# Reading a minibinder's interface with the penicillinase repressor, mutant by mutant

How does a small protein cover an oily patch of another while accommodating the charged and polar groups around it? Burying nonpolar surface is favorable, but taking water away from a polar group is costly unless a new partner replaces it. The site examined here, on a penicillinase repressor from Gammaproteobacteria, poses this problem: aromatic and aliphatic side chains lie among acidic, basic and hydroxyl-bearing ones, spread over helices and loops.

The target sequence is: MKPNTTELEILKLLWQQEPRTAKEIHDAIAERFNWSYSSTRKTLERMGDKGLLSIGEQGNKKSYTAKVDKVPTLAAYAQEFAKNVLELDGPLPVAMFADSRLIESQELEELEHLLESLSEQDKRGQ

The starting design, a helical minibinder of 66 residues, is: SLRRRMARRFNRLMRRAKAAKDPERKAELLAQAFLVMFQVYLRYGDEPDEEELRMWADLLDELRKQ

Predicted complex (target, then binder):
Amino acid sequence: MKPNTTELEILKLLWQQEPRTAKEIHDAIAERFNWSYSSTRKTLERMGDKGLLSIGEQGNKKSYTAKVDKVPTLAAYAQEFAKNVLELDGPLPVAMFADSRLIESQELEELEHLLESLSEQDKRGQ
Amino acid sequence: SLRRRMARRFNRLMRRAKAAKDPERKAELLAQAFLVMFQVYLRYGDEPDEEELRMWADLLDELRKQ
Repeated sequence: MKPNTTELEILKLLWQQEPRTAKEIHDAIAERFNWSYSSTRKTLERMGDKGLLSIGEQGNKKSYTAKVDKVPTLAAYAQEFAKNVLELDGPLPVAMFADSRLIESQELEELEHLLESLSEQDKRGQ
Repeated sequence: SLRRRMARRFNRLMRRAKAAKDPERKAELLAQAFLVMFQVYLRYGDEPDEEELRMWADLLDELRKQ
């Protein structure tokens, strides 16, 4: 399942620190998206329905945890971008991400493996 | 806005990559420009336009010939 840009921003918050309440998520994103609290809650419910979030409870409040993992999700986006937008053949060199704020240094090895695997899948037509 | 700052950064990186004579420096600047395009795509869903793609691809081709 490929999150849209809004859903990806929410997932990025959760990958940094989870679980979070709806209010904590809203407070982090409302200014950027110019959203009401109602819009944030509706988006979280839809993300749960799409399998992007797990919904739990802490005390009397709902809490949200990412159900999709950061590095596999970003790797899929990166390979799609490289292949379909930039029309590059083969896997992206992981060195392009070494000085980015998207990927931590300890995540680079996993990213490299996944980019190679996704490139092989594209060759096989899967 | 952040979107405009990212666009200005891409343009600056491309100008520097075009002017760079050292292949390793040119490659580094092209990688940084790629990262800006990717971050715009992730954050805003905006693909680079035809001119941006052409500029980046042309400089990459120049680098490969060196």

All structures and binding changes described here are a computational model's predictions, not experimental observations.

At the start, the binder's second helix supplies most of the interface. Its Phe34, Phe38 and Tyr41 surround target Phe81, while Leu53 and Trp56 on the third helix reach the target stretch from Val85 to Leu88. Each mutant is made from the current lead, the best design so far, and compared with it.

## L60R

The thing to know about L60R is that it is predicted to strengthen the interaction with the target greatly. Leu60, on the binder's third helix, only grazes target Leu88. Arg60 lies against target Leu86 and Glu87, forms a salt bridge with Glu87 and donates a hydrogen bond to the backbone of Val85. Arginine probably suits this spot because it combines a nonpolar stem with a charged tip.

Contacts shift elsewhere too: binder Tyr41 gains a hydrogen bond to target Glu80, and binder Pro48 leaves target Phe81 and Val85. This mutant becomes the current lead.

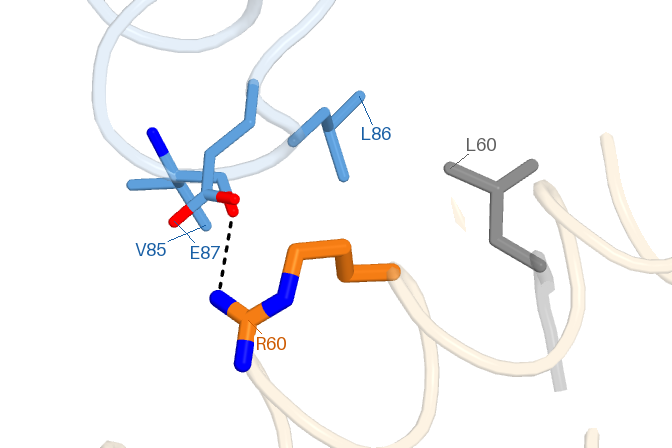
L60R is shown with the old binder laid onto the new pose, the old side chain in gray, the new one in orange, and target Val85, Leu86 and Glu87 in blue. Throughout, dashed lines are the polar contacts of just the one model drawn; the text goes by what most predictions agree on, which may be fewer bonds.

## M37A

The M37A substitution enhances predicted affinity for the target. On the second helix, alanine still touches target Phe81, as methionine does. Binder Trp56 now reaches that ring as well, and binder Leu63 trades target Leu86 for Leu88. Trimming a long, flexible side chain may let its neighbors settle more closely. M37A is carried forward with L60R.

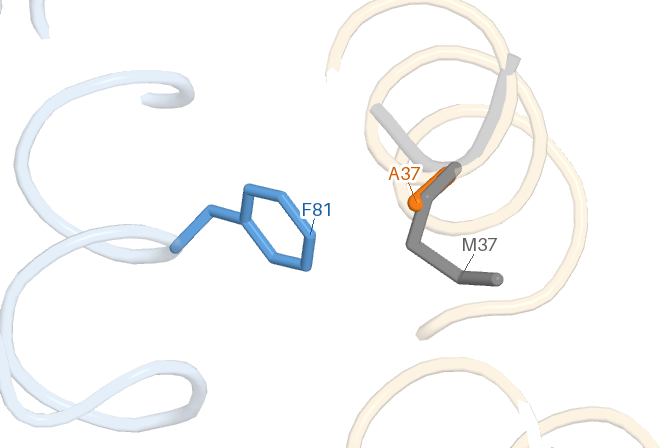
M37A is shown beside target Phe81.

## Y41W

Modeling suggests that, upon Y41W, the binder loses a great deal of affinity for the target. Tryptophan meets the same target residues as tyrosine (Tyr77, Glu80, Phe81 and Val85) but makes no hydrogen bond to Glu80. Next door, binder Leu42 loses contact with target Leu102. The larger double ring may fit only by disturbing the packing around it.

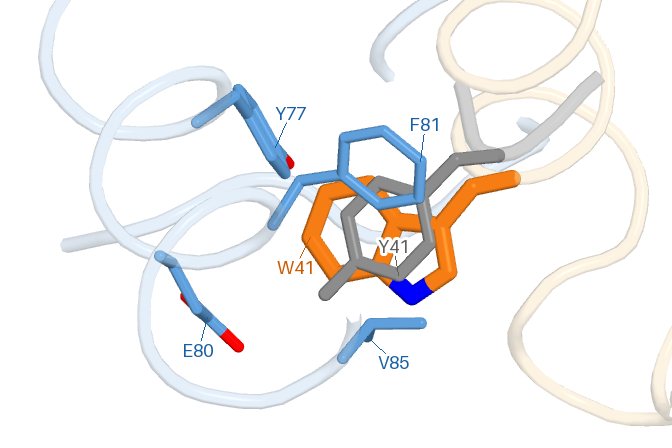
Y41W is shown with target Tyr77, Glu80, Phe81 and Val85.

## L35Y

In the L35Y variant, the computed association with the target is weaker than in the current lead. Leu35, on the second helix, rests against target Met96, Phe97 and Ser100. Tyrosine keeps only Ser100 of these, adding Leu102 and a hydrogen bond to the backbone of target Arg101. Meanwhile, binder Tyr41 and Leu42 lose target Tyr77 and Leu102, respectively. The long, rigid ring may be awkward to accommodate here, despite its hydrogen bond.

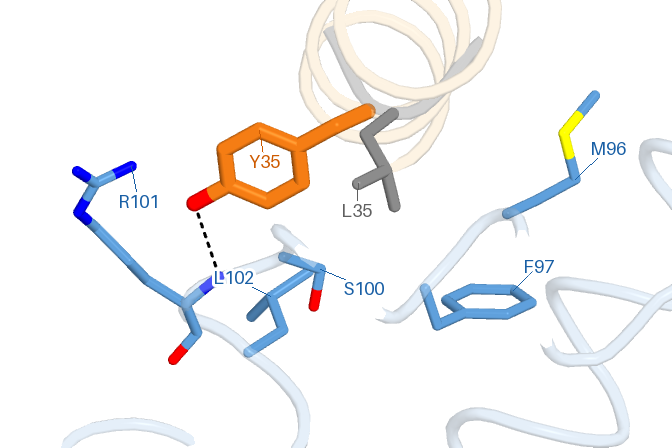
L35Y is shown with target Met96, Phe97, Ser100, Arg101 and Leu102.

## R43E

Let's talk about R43E. It is predicted to hurt binding. Arg43, late in the second helix, forms a salt bridge with target Glu9 while sitting near the positive target residues Lys12 and Arg32. Glutamate reverses these relationships, pairing with Lys12 and Arg32 but facing a like charge in Glu9, against which it no longer packs. The Glu9 pairing may be the more valuable one, something a simple tally of nearby charges would miss.

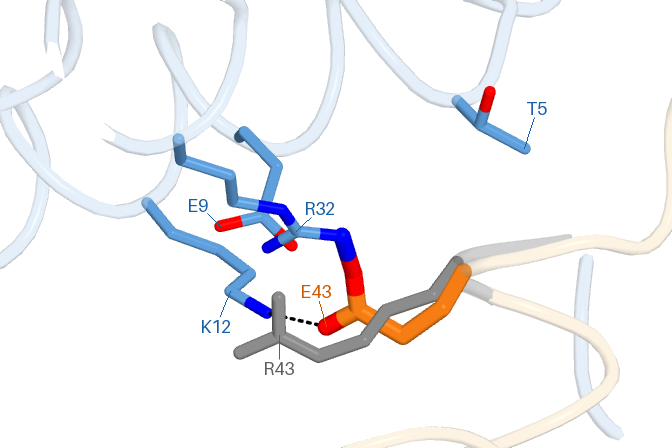
R43E is shown with target Thr5, Glu9, Lys12 and Arg32.

## Y41F

The thing to know about Y41F is that it leaves the modeled interaction essentially alone. Removing the hydroxyl eliminates the hydrogen bond to target Glu80, and contact with Tyr77 also lapses, but the ring stays against target Glu80, Phe81 and Val85. The hydrogen bond therefore seems dispensable, which points to bulk or shape as the likelier trouble with tryptophan. The current lead keeps Tyr41.

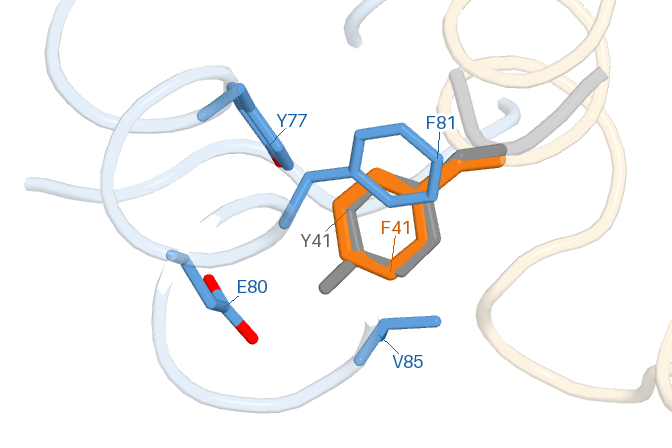
Y41F is shown with target Tyr77, Glu80, Phe81 and Val85.

## Y41M

The Y41M substitution is about neutral with respect to predicted affinity. Methionine retains contact with target Tyr77 and Phe81 while giving up Glu80 and Val85. Even an aromatic ring appears optional: binder position 41 seems to need nonpolar surface against target Phe81, without tryptophan's bulk. The mutation is not carried forward.

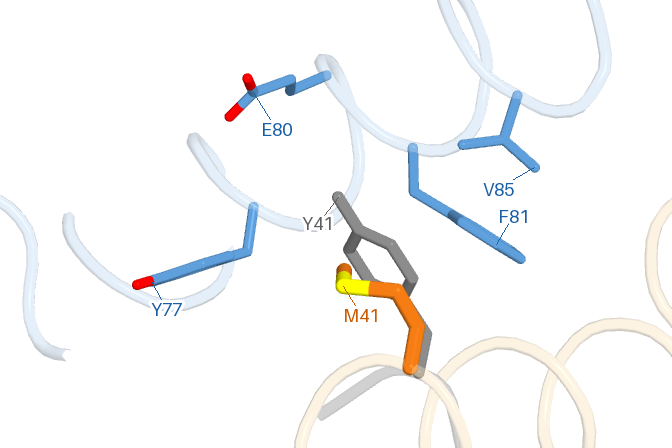
Y41M is shown with target Tyr77, Glu80, Phe81 and Val85.

## A31F

Modeling suggests that A31F costs the binder much of its affinity. Ala31, on the second helix, sets its methyl group against target Met96. Phenylalanine touches both Met96 and Ala95, but binder Leu35 comes away from target Ser100. A plausible reading is that the proteins approach closely here, so a large ring acts as a wedge.

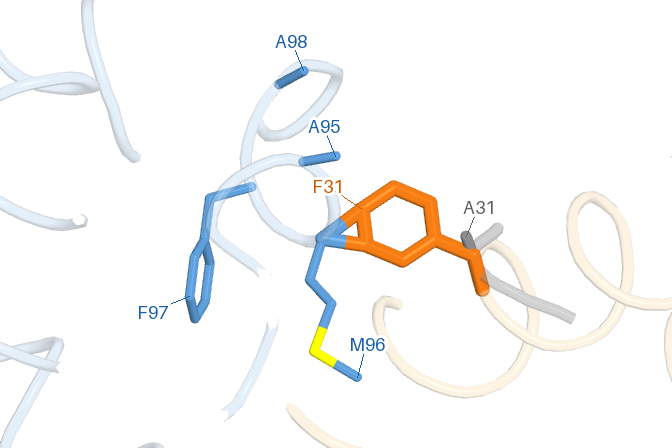
A31F is shown with target Ala95, Met96, Phe97 and Ala98.

## L63Q

In the L63Q variant, predicted binding is far weaker than in the current lead. Leu63, near the end of the third helix, contacts target Leu88, whereas glutamine finds no lasting partner. The interface also rearranges. Some contacts appear, including a hydrogen bond from binder Trp56 to the backbone of target Leu86, but binder Phe34, Leu35 and Tyr41 lose target Phe97, Met96 and Tyr77, respectively. Replacing leucine with a polar amide may alter how the helices sit on the target.

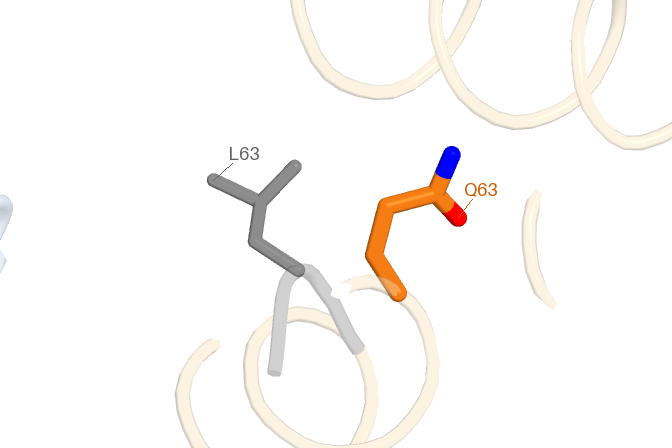
L63Q is shown with the old binder laid onto the new pose and no target residue near enough to draw.

## G45Q

Let's talk about G45Q. It makes little difference to computed binding. Gly45, in the loop after the binder's second helix, just brushes target Thr5, and glutamine makes fuller contact with it. A small gain at the edge of the site may be offset by the cost of restraining a flexible side chain. Gly45 stays.

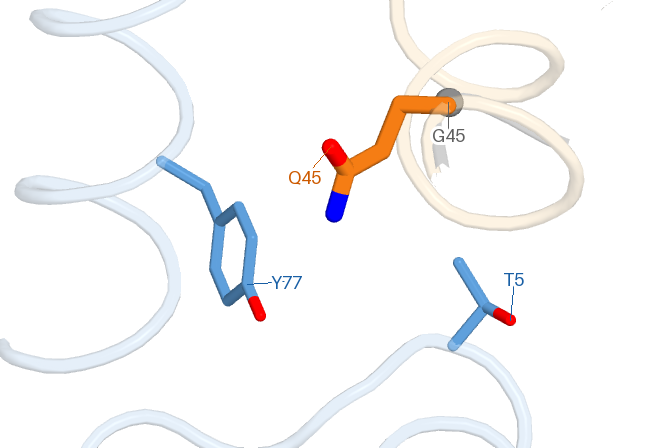
G45Q is shown with target Thr5 and Tyr77.

## W56Y

The thing to know about W56Y is that the predicted interaction stays about the same. From the third helix, either ring covers target Phe81 and Val85, so the smaller aromatic apparently supplies enough surface. Binder Tyr41 loses its packing against target Glu80 at no evident cost. The current lead retains Trp56.

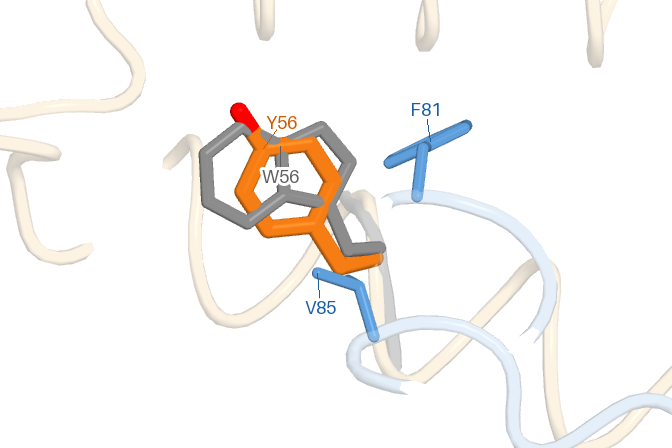
W56Y is shown with target Phe81 and Val85.

## F38I

The F38I substitution sharply reduces predicted affinity. Phe38 projects from the second helix into a hydrophobic pocket formed by target Tyr77, Ala78, Phe81, Phe97 and Leu102. The mutant cannot be placed reliably on the target, so its contacts are unknown. Isoleucine is also oily, but it is shorter and branches near the backbone, and it probably cannot fill the space that the flat ring occupies.

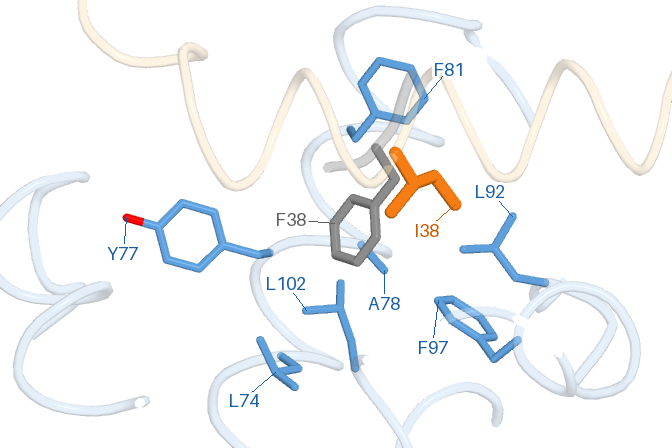
F38I is shown among target residues including Tyr77, Ala78, Phe81, Phe97 and Leu102.

## L35D

Modeling suggests that, upon L35D, the binder gains affinity for the target. Aspartate gives up leucine's contacts with target Met96 and Phe97, but stays against Ser100 and hydrogen-bonds to it. Binder Gln32 also gains a hydrogen bond to target Asp99. The improvement comes even though binder Tyr41, Leu42 and Leu63 lose their packing against target Tyr77, Leu102 and Leu88, respectively.

Tyrosine at position 35 also leaves Met96 and Phe97, so that loss cannot explain the opposite outcomes. A short hydrogen-bond acceptor seems to suit the target's Ser100 loop better than a long ring does. L35D joins L60R+M37A in the current lead.

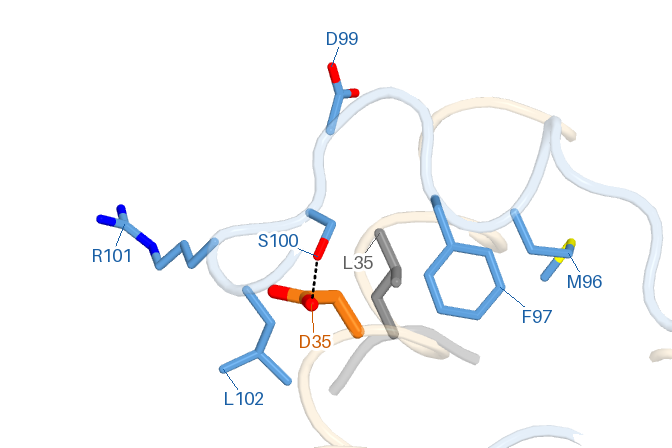
L35D is shown with target Met96, Phe97 and Asp99 through Leu102.

## F34W

In the F34W variant, the modeled hold on the target is weaker than in the current lead. At this second-helix position, both rings contact target Phe81, Leu86, Leu92, Met96 and Phe97, and the mutant adds a contact between binder Ala37 and target Phe81. The contacts do not explain the decline, though tryptophan may be a strained fit in so enclosed a space.

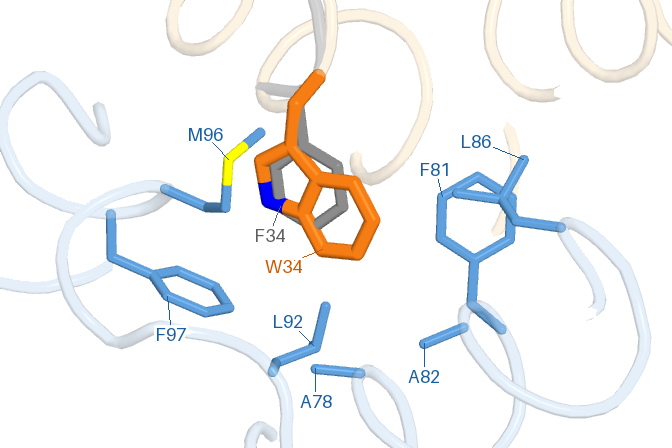
F34W is shown among target residues including Phe81, Leu86, Leu92, Met96 and Phe97.

## Q39E

Let's talk about Q39E. It is expected to leave binding much as it is. Gln39, on the second helix, leans on target Leu102. Glutamate loses that contact and only skims target Arg101, without forming a salt bridge. Opposite charges so loosely associated probably contribute little in water. Gln39 is retained.

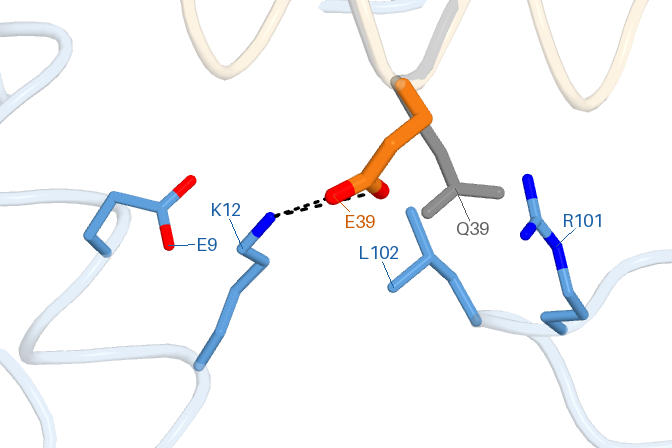
Q39E is shown with target Glu9, Lys12, Arg101 and Leu102.

## L63Y

The thing to know about L63Y is that it weakens the predicted interaction. In the current lead, binder Leu63 makes only glancing contact with target Leu86 and Met96. Tyrosine settles against target Leu88 and Pro93. Binder Leu59 also gains target Phe81, while binder Arg43 loses its packing against target Arg32. Since fuller contact at position 63 does not help, leucine's value may lie in how it supports the binder's own helices.

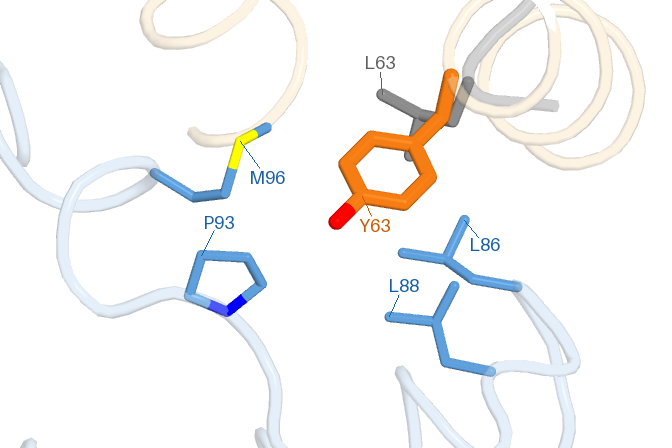
L63Y is shown with target Leu86, Leu88, Pro93 and Met96.

## L63P

The L63P substitution greatly reduces computed affinity. Proline makes no persistent target contact, and binder Arg60 and Arg64 both lose their salt bridges to target Glu87. Proline lacks the backbone amide hydrogen that a helix relies on, so it probably distorts the segment presenting those arginines. Like the glutamine and tyrosine results, this is consistent with a structural role for Leu63.

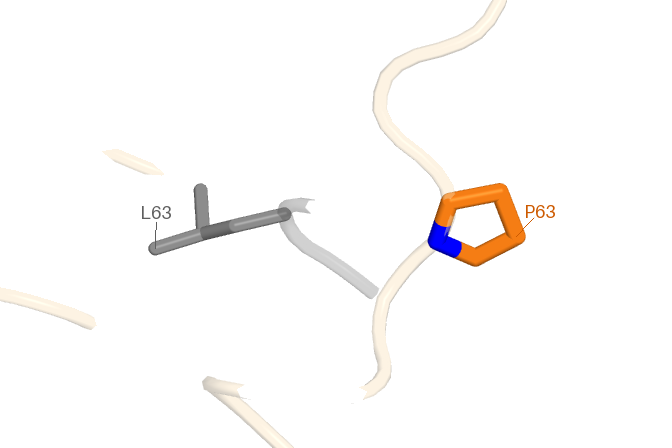
L63P is shown with the old binder laid onto the new pose and no target residue within drawing range.

## Q32A

Modeling suggests that, upon Q32A, the binder roughly retains its affinity. Gln32, on the second helix, hydrogen-bonds to target Asp99, while alanine has no regular target partner. Water can probably satisfy these polar groups about as well as they satisfy each other. The result also suggests that this bond is not the main benefit of L35D. Gln32 stays.

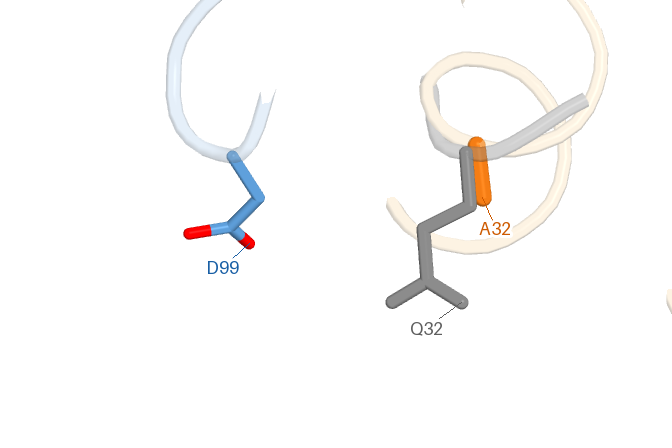
Q32A is shown beside target Asp99.

## F38W

In the F38W variant, predicted binding is weaker than in the current lead. Tryptophan keeps phenylalanine's contacts with target Ala78, Phe81, Phe97 and Leu102, loses Tyr77, and reaches Leu74 and Ile103. The penalty is milder than with isoleucine, suggesting that the pocket prefers an aromatic ring and is better sized for phenylalanine.

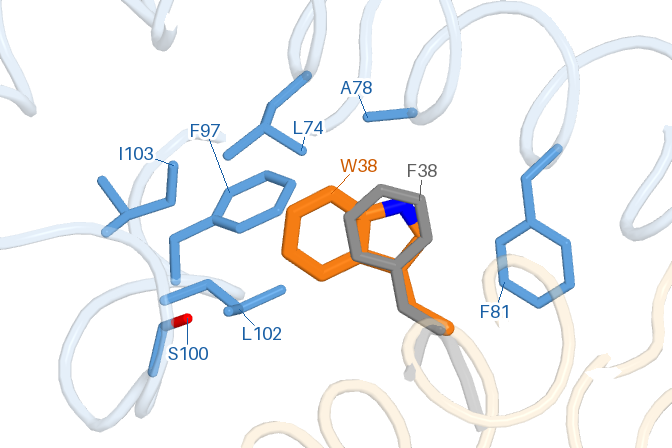
F38W is shown among target residues including Leu74, Ala78, Phe81, Phe97, Leu102 and Ile103.

## M37A+L35D+L60R

The best design of the series carries M37A+L35D+L60R. It is predicted to bind far better than the starting design, and its interface is modeled with confidence.

Its sequence is: SLRRRMARRFNRLMRRAKAAKDPERKAELLAQAFDVAFQVYLRYGDEPDEEELRMWADLRDELRKQ

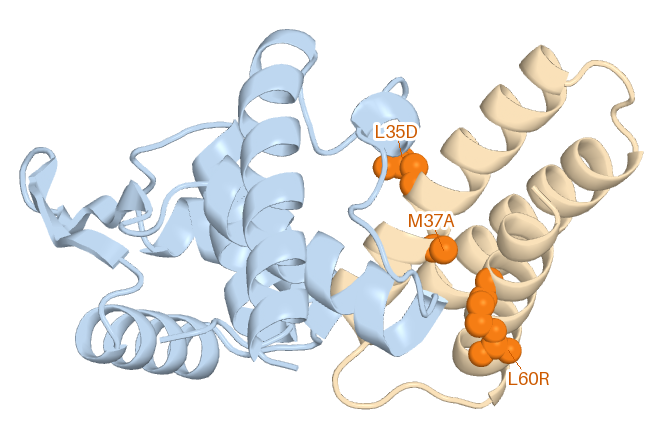
The whole final complex is shown with the target in pale blue, the binder in pale orange, and the side chains that differ from the start as orange spheres.

## What this target wants from a binder

The predictions favor a closely fitted hydrophobic center, with phenylalanines at binder positions 34 and 38 against target Phe81, Phe97 and their neighbors. Alanine is preferred over the larger residues compared at binder positions 31 and 37. There is more freedom at position 41, where tyrosine, phenylalanine and methionine serve about equally, and at 56, which accepts tryptophan or tyrosine.

Around that center, the predictions favor particular polar partners: binder Arg60 for target Glu87, binder Asp35 for target Ser100, and binder Arg43 for target Glu9. Leucine is favored at binder position 63 despite its slight target contact, while positions 32, 39 and 45 are indifferent to the mutations tried.

The changes to avoid, as far as the predictions go, are tryptophan at binder positions 34, 38 or 41, isoleucine at 38, bulky rings at 31 or 35, charge reversal at 43, and glutamine, tyrosine or proline at 63.